A binder for this site has to fit a surface of mixed chemistry, where aromatic rings and small polar groups lie among charged side chains on a set of strands and loops. Covering nonpolar surface is generally favorable, but any polar group that gives up its water needs a partner in return. The target is a UPAR/Ly6 domain-containing protein from Metatheria, possibly a single domain of it, and the binder is a 67-residue minibinder that meets it with two helices.

Target sequence: MDKLFLLNLFTFLCLAEGRFLTRQEADKNCNLCTVFHMGFCYTGMKSCAASAGDHCATKNIYVIQNTGEARYHYSKLTCKSNCVNEDMTSKRKRVEILCCREQHYCNMPFGSKIPAS

Starting binder: LPPERRRLIIIWIEIHKDLIILVIREGIRQLRRGGLSKRERREIIRKTRRGGRRGLRTIIRFLRELA

The predicted pose of the binder on its target:
């Protein structure tokens, strides 16, 4: 255990601590897209910042067929305050909201279903 | 073309028609916002054209498969 090891460890800790301290309460970057379908943003992919406690959101929109089956239509990707996982169906439309913040840009259609907790 | 594939292609055409309508509606919504610069307006129009053109190209591909 020499001074070279301590210097390398100290340097590594300073870099890591500076970055991690700002990240604990830092914003998450999220995908921002009004019309997303099959891996493409028809309105131009952007990003937004979800403040501490906010989430990246995926809003999946389905059309209810006459058979009662839901057929995927398109997705909306946003930053969302007070995001709660939801799955609501009306007469002709099903809307599914999936909230995440575990990674930057975690909001993708048909991605992981991670509970907002 | 088998009848099942023909029906699926028609459904995909309808989906992309609806996507183009949504793209145009979003472009109009953004342009109605006040305080936009000339550069910002041009960017909205450019992105709307890009999304609309992609949707239209996809529809044309599906139409060719029906023929």
């Amino acid at each position: 255990m020499d001074k070279l090891f301590l210097l390398n460890l100290f340097t590594f800790l300073c870099l890591a601590e500076g970055r991690f301290l700002t990240r604990q309460e830092a914003d998450k970057n999220c995908n921002l897209c009004t019309v997303f379908h099959m891996g493409f943003c028809y309105t131009g992919m952007k990003s937004c910042a979800a403040s501490a406690g906010d989430h990246c959101a995926t809003k999946n929109i389905y059309v209810i067929q006459n058979t009662g089956e839901a057929r995927y239509h398109y997705s909306k990707l946003t930053c969302k305050s007070n995001c709660v996982n939801e799955d609501m169906t009306s007469k002709r439309k099903r809307v599914e909201i999936l909230c995440c913040r575990e990674q930057h840009y975690c909001n993708m259609p048909f991605g992981s279903k991670i509970p907002a907790s | 073309l088998p009848p099942e594939r023909r029906r699926l292609i028609i459904i995909w055409i309808e989906i992309h028609k609806d996507l183009i309508i949504l793209v145009i509606r979003e472009g109009i919504r953004q342009l109605r916002r006040g305080g936009l610069s000339k550069r910002e307006r041009r960017e909205i129009i450019r992105k709307t054209r890009r999304g609309g053109r992609r949707g239209l190209r996809t529809i044309i591909r599906f139409l060719r498969e029906l023929a």

All structures and effects on binding here are computed rather than measured, reflecting how a structure prediction model judges the interface. Each trial mutates the template, the best design so far, and is compared with it.

What happens with L22V, in the binder's first helix? The mutation is predicted to impair binding severely. In the template, L22 rests against the target's Y74, whereas the variant cannot be placed reliably on the target. Valine is shorter and branches next to the backbone, so it may both miss the ring and suit the helix less well.

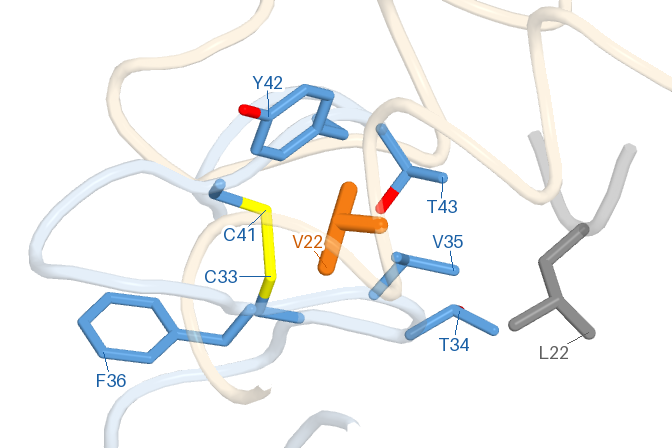
L22V is overlaid on the template's pose near target T34, V35, Y42 and T43, with the old side chain gray, the new one orange and target residues blue. Only one of the repeated predictions is pictured each time, with dashes for its possible hydrogen bonds; the text goes by what most predictions agree on, which may be fewer bonds.

How does L19E+R54W fare? The pair brings a large predicted loss. Binder L19, in the first helix, lies against target H37, Y42 and Y74, while R54, in the second, lies along target F40 and Y42. No dependable arrangement emerges for the variant. Burying a carboxylate among rings could be costly, as could fitting in a bulky tryptophan, but the effects cannot be separated.

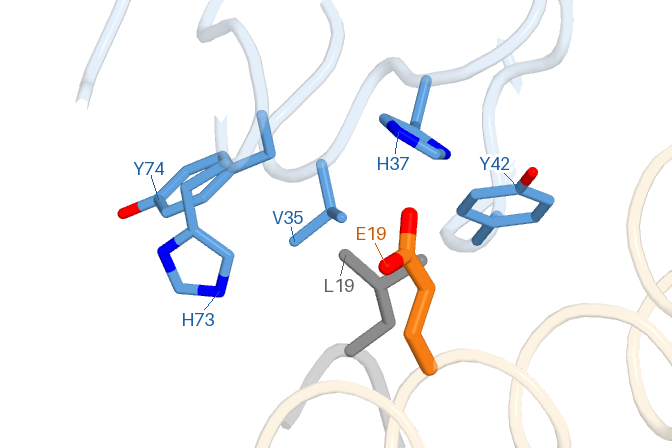
L19E is shown with target V35, H37, Y42, H73 and Y74.

What does L22A do? It is predicted to be very damaging, and the binder's position again becomes uncertain. Alanine favors helices, so helix stability alone is an unlikely explanation. Alanine and valine are both shorter than leucine, which suggests that this position needs enough reach to meet target Y74.

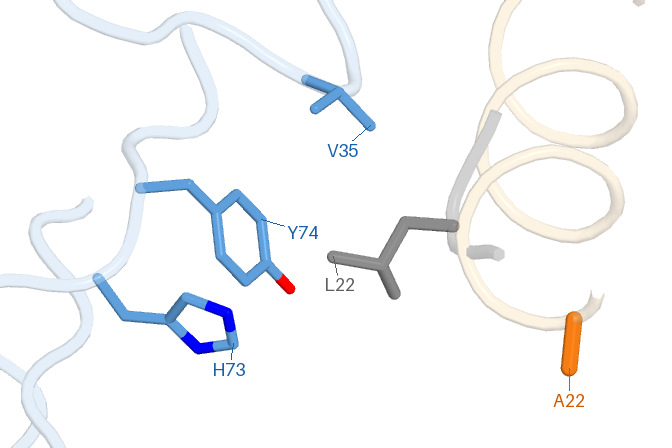
L22A is overlaid on the template's pose beside target V35, H73 and Y74.

And L19S+L22W? This combination is predicted to impair binding greatly. Both leucines touch target Y74 in the template, and without them no convincing complex forms in the model. The small, polar serine may leave a gap and the tryptophan may crowd its neighbors, though neither is tested alone.

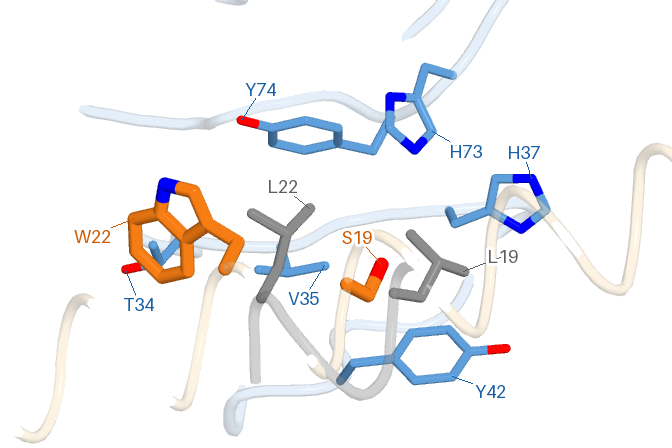
L19S+L22W is overlaid on the template's pose among target residues including H37, Y42, H73 and Y74.

What comes of G55L, in the second helix? It is predicted to improve binding and becomes part of the template. Glycine only grazes target Y42, whereas leucine settles against the ring, probably burying more nonpolar surface while steadying the helix. The first helix adjusts too: binder L19 gains target H73, V23 gains target V35, I11 moves from target R71 to Q65, and W12 leaves target H37 and M38.

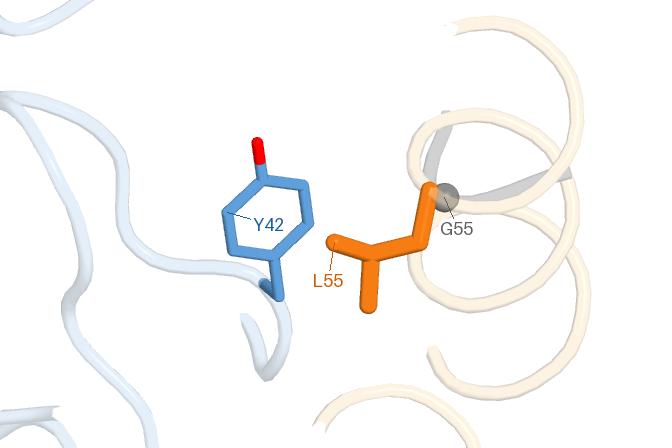
G55L is shown beside target Y42.

How does K47Q compare? The result is a predicted gain, and the mutation is carried forward. This second-helix lysine just brushes target Y42, and in the starting design it sits near the positive charge of target K46. Neutral glutamine fits against the target's loop at T43 and G44. The benefit plausibly comes from that closer fit, perhaps with less charge repulsion.

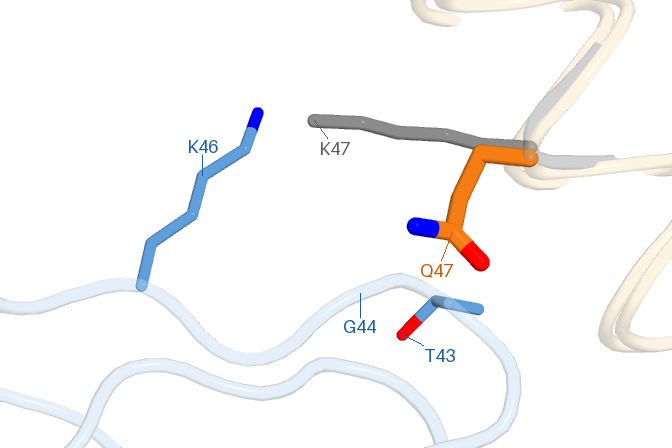
K47Q is shown with target T43, G44 and K46.

What follows from reversing a charge with R25E? Predicted binding is essentially unchanged, so the template stays. Neither arginine nor glutamate makes lasting contact with the target from this first-helix position, which may be why the sign of the charge matters little.

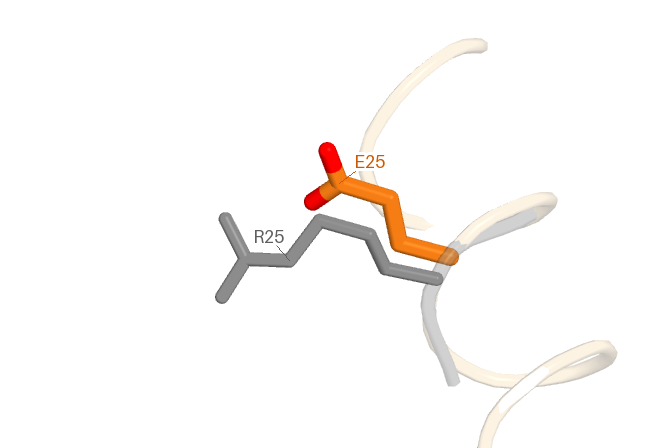
R25E is shown with no target residue near enough to be drawn.

What about R50T, in the second helix? It is predicted to be tolerated, but is not adopted. Neither the long arginine nor the short threonine engages the target consistently. Elsewhere, binder I15 loses its contact with target R71 at no evident cost.

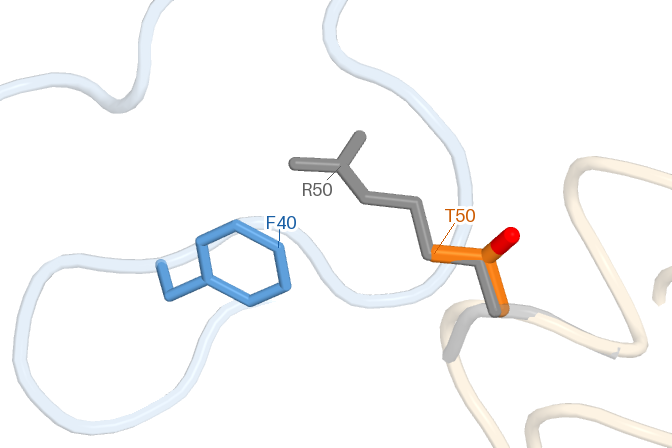
R50T is shown with target F40.

How does the swap between isomers, L19I, turn out? It gives a large predicted loss. Leucine touches target H37, H73 and Y74, while isoleucine keeps the histidines but loses the tyrosine. A new contact between binder W12 and target I114 does not make up for it. Since size and nonpolar character are preserved, shape is the likely cause: moving the branch toward the backbone seems to spoil the fit against Y74.

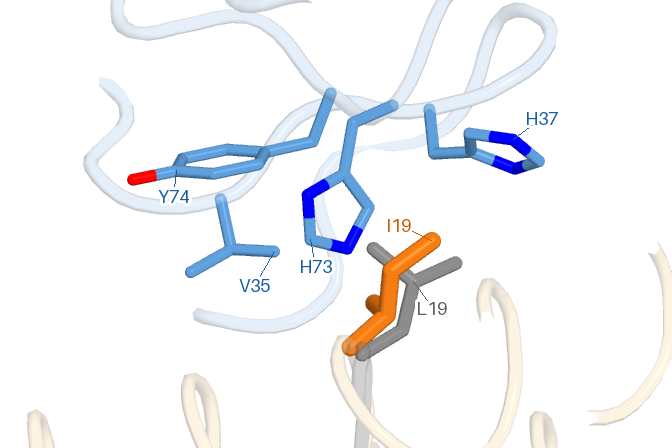
L19I is shown with target V35, H37, H73 and Y74.

What is the effect of L8E+G52V? The pair is predicted to be advantageous, and both mutations enter the template. In the first helix, L8 hardly meets target R71, but glutamate forms a salt bridge with it. Binder R7 also pairs with target E69, although it approaches the like charge of R71, and binder I15 loses touch with R71. Position 52, in the second helix, has no stable target contact before or after. Charge pairing is a plausible explanation, but replacing glycine could also help the fold, so neither mutation can take sole credit.

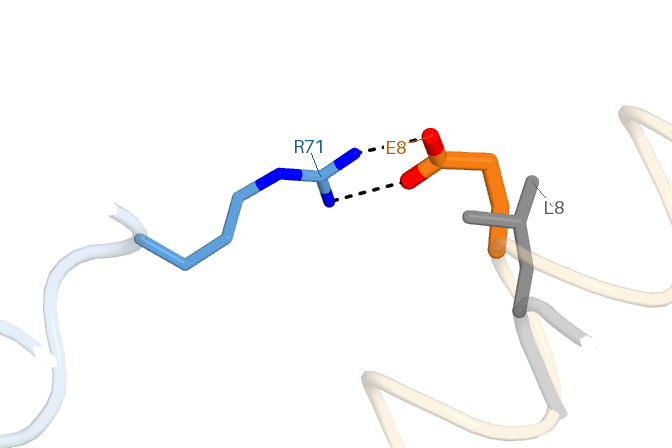
L8E is shown beside target R71.

Where does R50E lead? Predicted binding stays about level, and the template keeps arginine. Like threonine at this position, glutamate finds no regular partner on the target. The salt bridge from binder R7 to target E69 disappears, suggesting that it is dispensable.

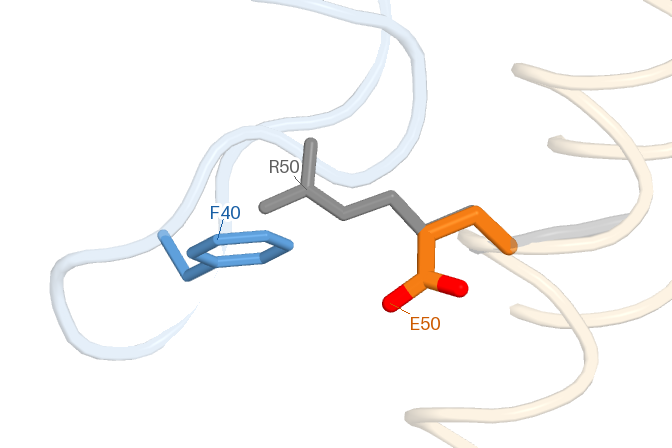
R50E is shown with target F40.

How does R54K perform? It is predicted to be tolerated, with no gain to carry forward. Lysine lies against target F40 and Y42 as arginine does, so a long aliphatic stem may matter more here than the particular charged tip. Binder R7 again loses its bridge to target E69.

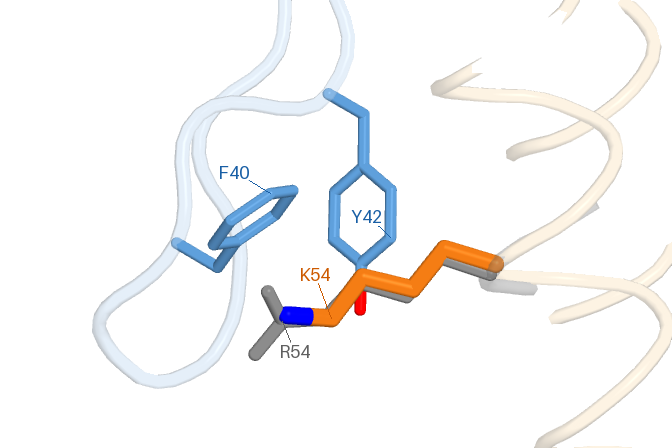
R54K is shown with target F40 and Y42.

What does I11V change? There is no appreciable predicted effect, and isoleucine stays. The smaller valine still touches target Q65 and R71, so the extra carbon appears unnecessary at this first-helix position. Nearby, binder R7 draws away from target E69 and R71, giving up both an attraction and a repulsion.

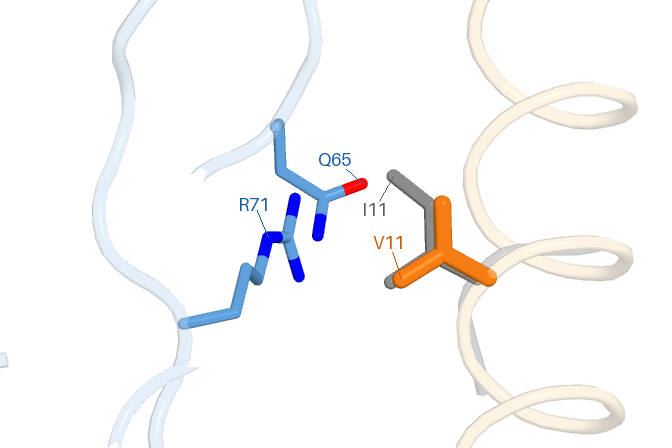
I11V is shown with target Q65 and R71.

What if a ring replaces an acid, as in E26Y? The mutation is predicted to be neutral and is not kept. Both side chains reach from the first helix to target T34 and T43. These loop threonines apparently accept either, with no need for a negative charge.

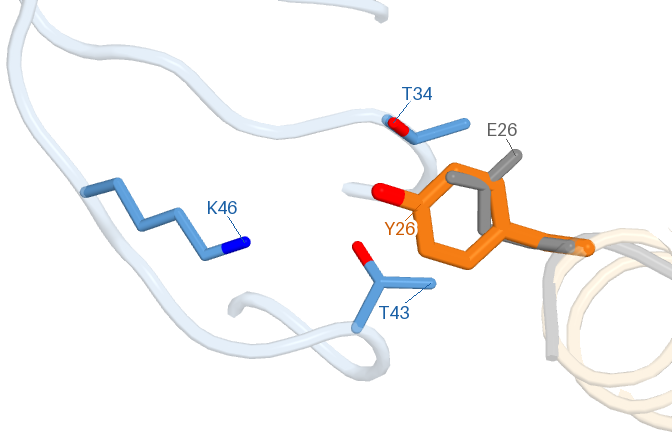
E26Y is shown with target T34, T43 and K46.

How does the interface respond to V23A? The mutation is predicted to impair binding. Valine nestles against target V35 and Y42, whereas alanine only skims target Y42 and T43. Binder L19 also loses target H73 and Q47 loses target T43, although R50 picks up target F40. A methyl group seems too small to fill this space, and the template retains valine.

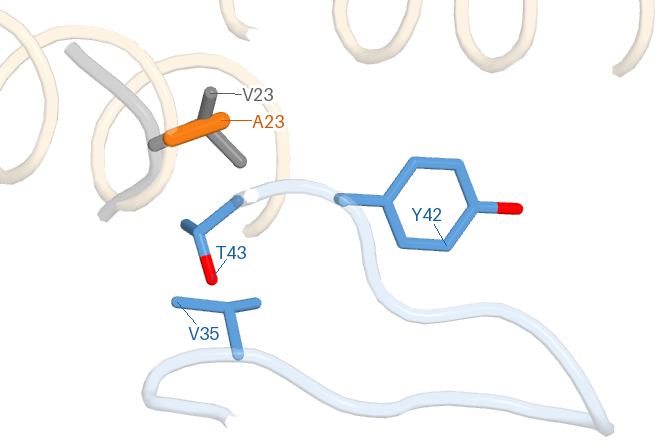
V23A is shown with target V35, Y42 and T43.

What about the shorter acid in E26D? Binding is predicted to remain much the same, so glutamate stays. Aspartate preserves the contacts with target T34 and T43 and adds a hydrogen bond to T34. That bond may do little more than replace one to water.

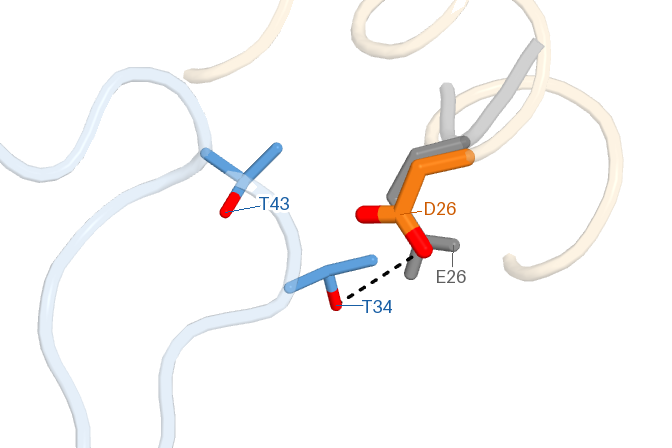
E26D is shown with target T34 and T43.

What results from W12Q+H16P, both in the first helix? The pair is predicted to be damaging and is left out. W12 has no persistent target contact in the template, and glutamine only grazes target R71. H16 brushes target H37, a touch that proline loses. Binder R7 parts from target E69 and R71, and I11 from target Q65, while binder D18 and R50 gain target H73 and F40, respectively. Proline lacks the backbone NH that a helix uses for hydrogen bonding and may distort this one, but its effect is not isolated from that of W12Q.

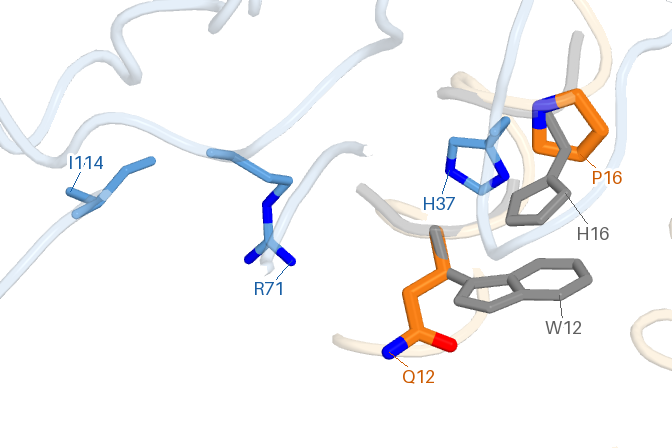
W12Q+H16P is shown with target H37, R71 and I114.

The best design overall carries L8E+K47Q+G52V+G55L, a large predicted gain over the start, and its interface is modelled with confidence.

Final binder: LPPERRREIIIWIEIHKDLIILVIREGIRQLRRGGLSKRERREIIRQTRRGVRRLLRTIIRFLRELA

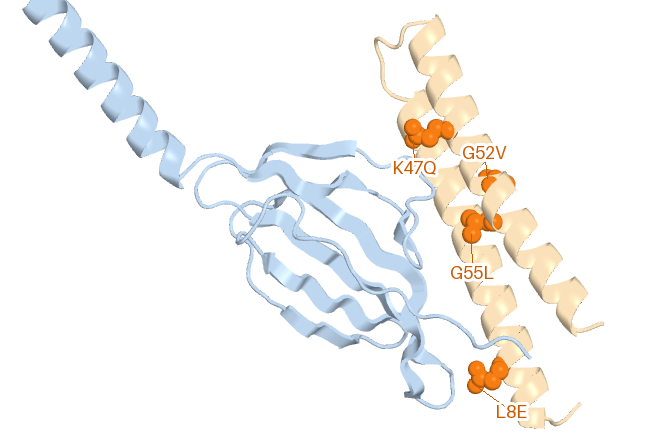
The whole final complex shows the target in pale blue and the binder in pale orange, with side chains that differ from the start as orange spheres.

Against this target, the predictions favor closely fitted nonpolar side chains over the aromatic patch. That means leucine at binder position 19 for target H37, H73 and Y74, leucine at 22 for target Y74, valine at 23 for target V35 and Y42, and leucine at 55 for target Y42. Around that core, they favor neutral glutamine at 47 against target T43 and G44, and glutamate at 8 opposite target R71, the latter tested only together with valine at 52.

Other binder positions allow more choice: isoleucine or valine at 11, arginine or lysine at 54, and glutamate, aspartate or tyrosine at 26, while 25 and 50 accept a reversed charge. The predictions argue against shortening 22 or 23 and against changing even the branching at 19. On the less direct evidence of paired mutations, they also discourage a polar or charged residue at 19 and a proline within the first helix.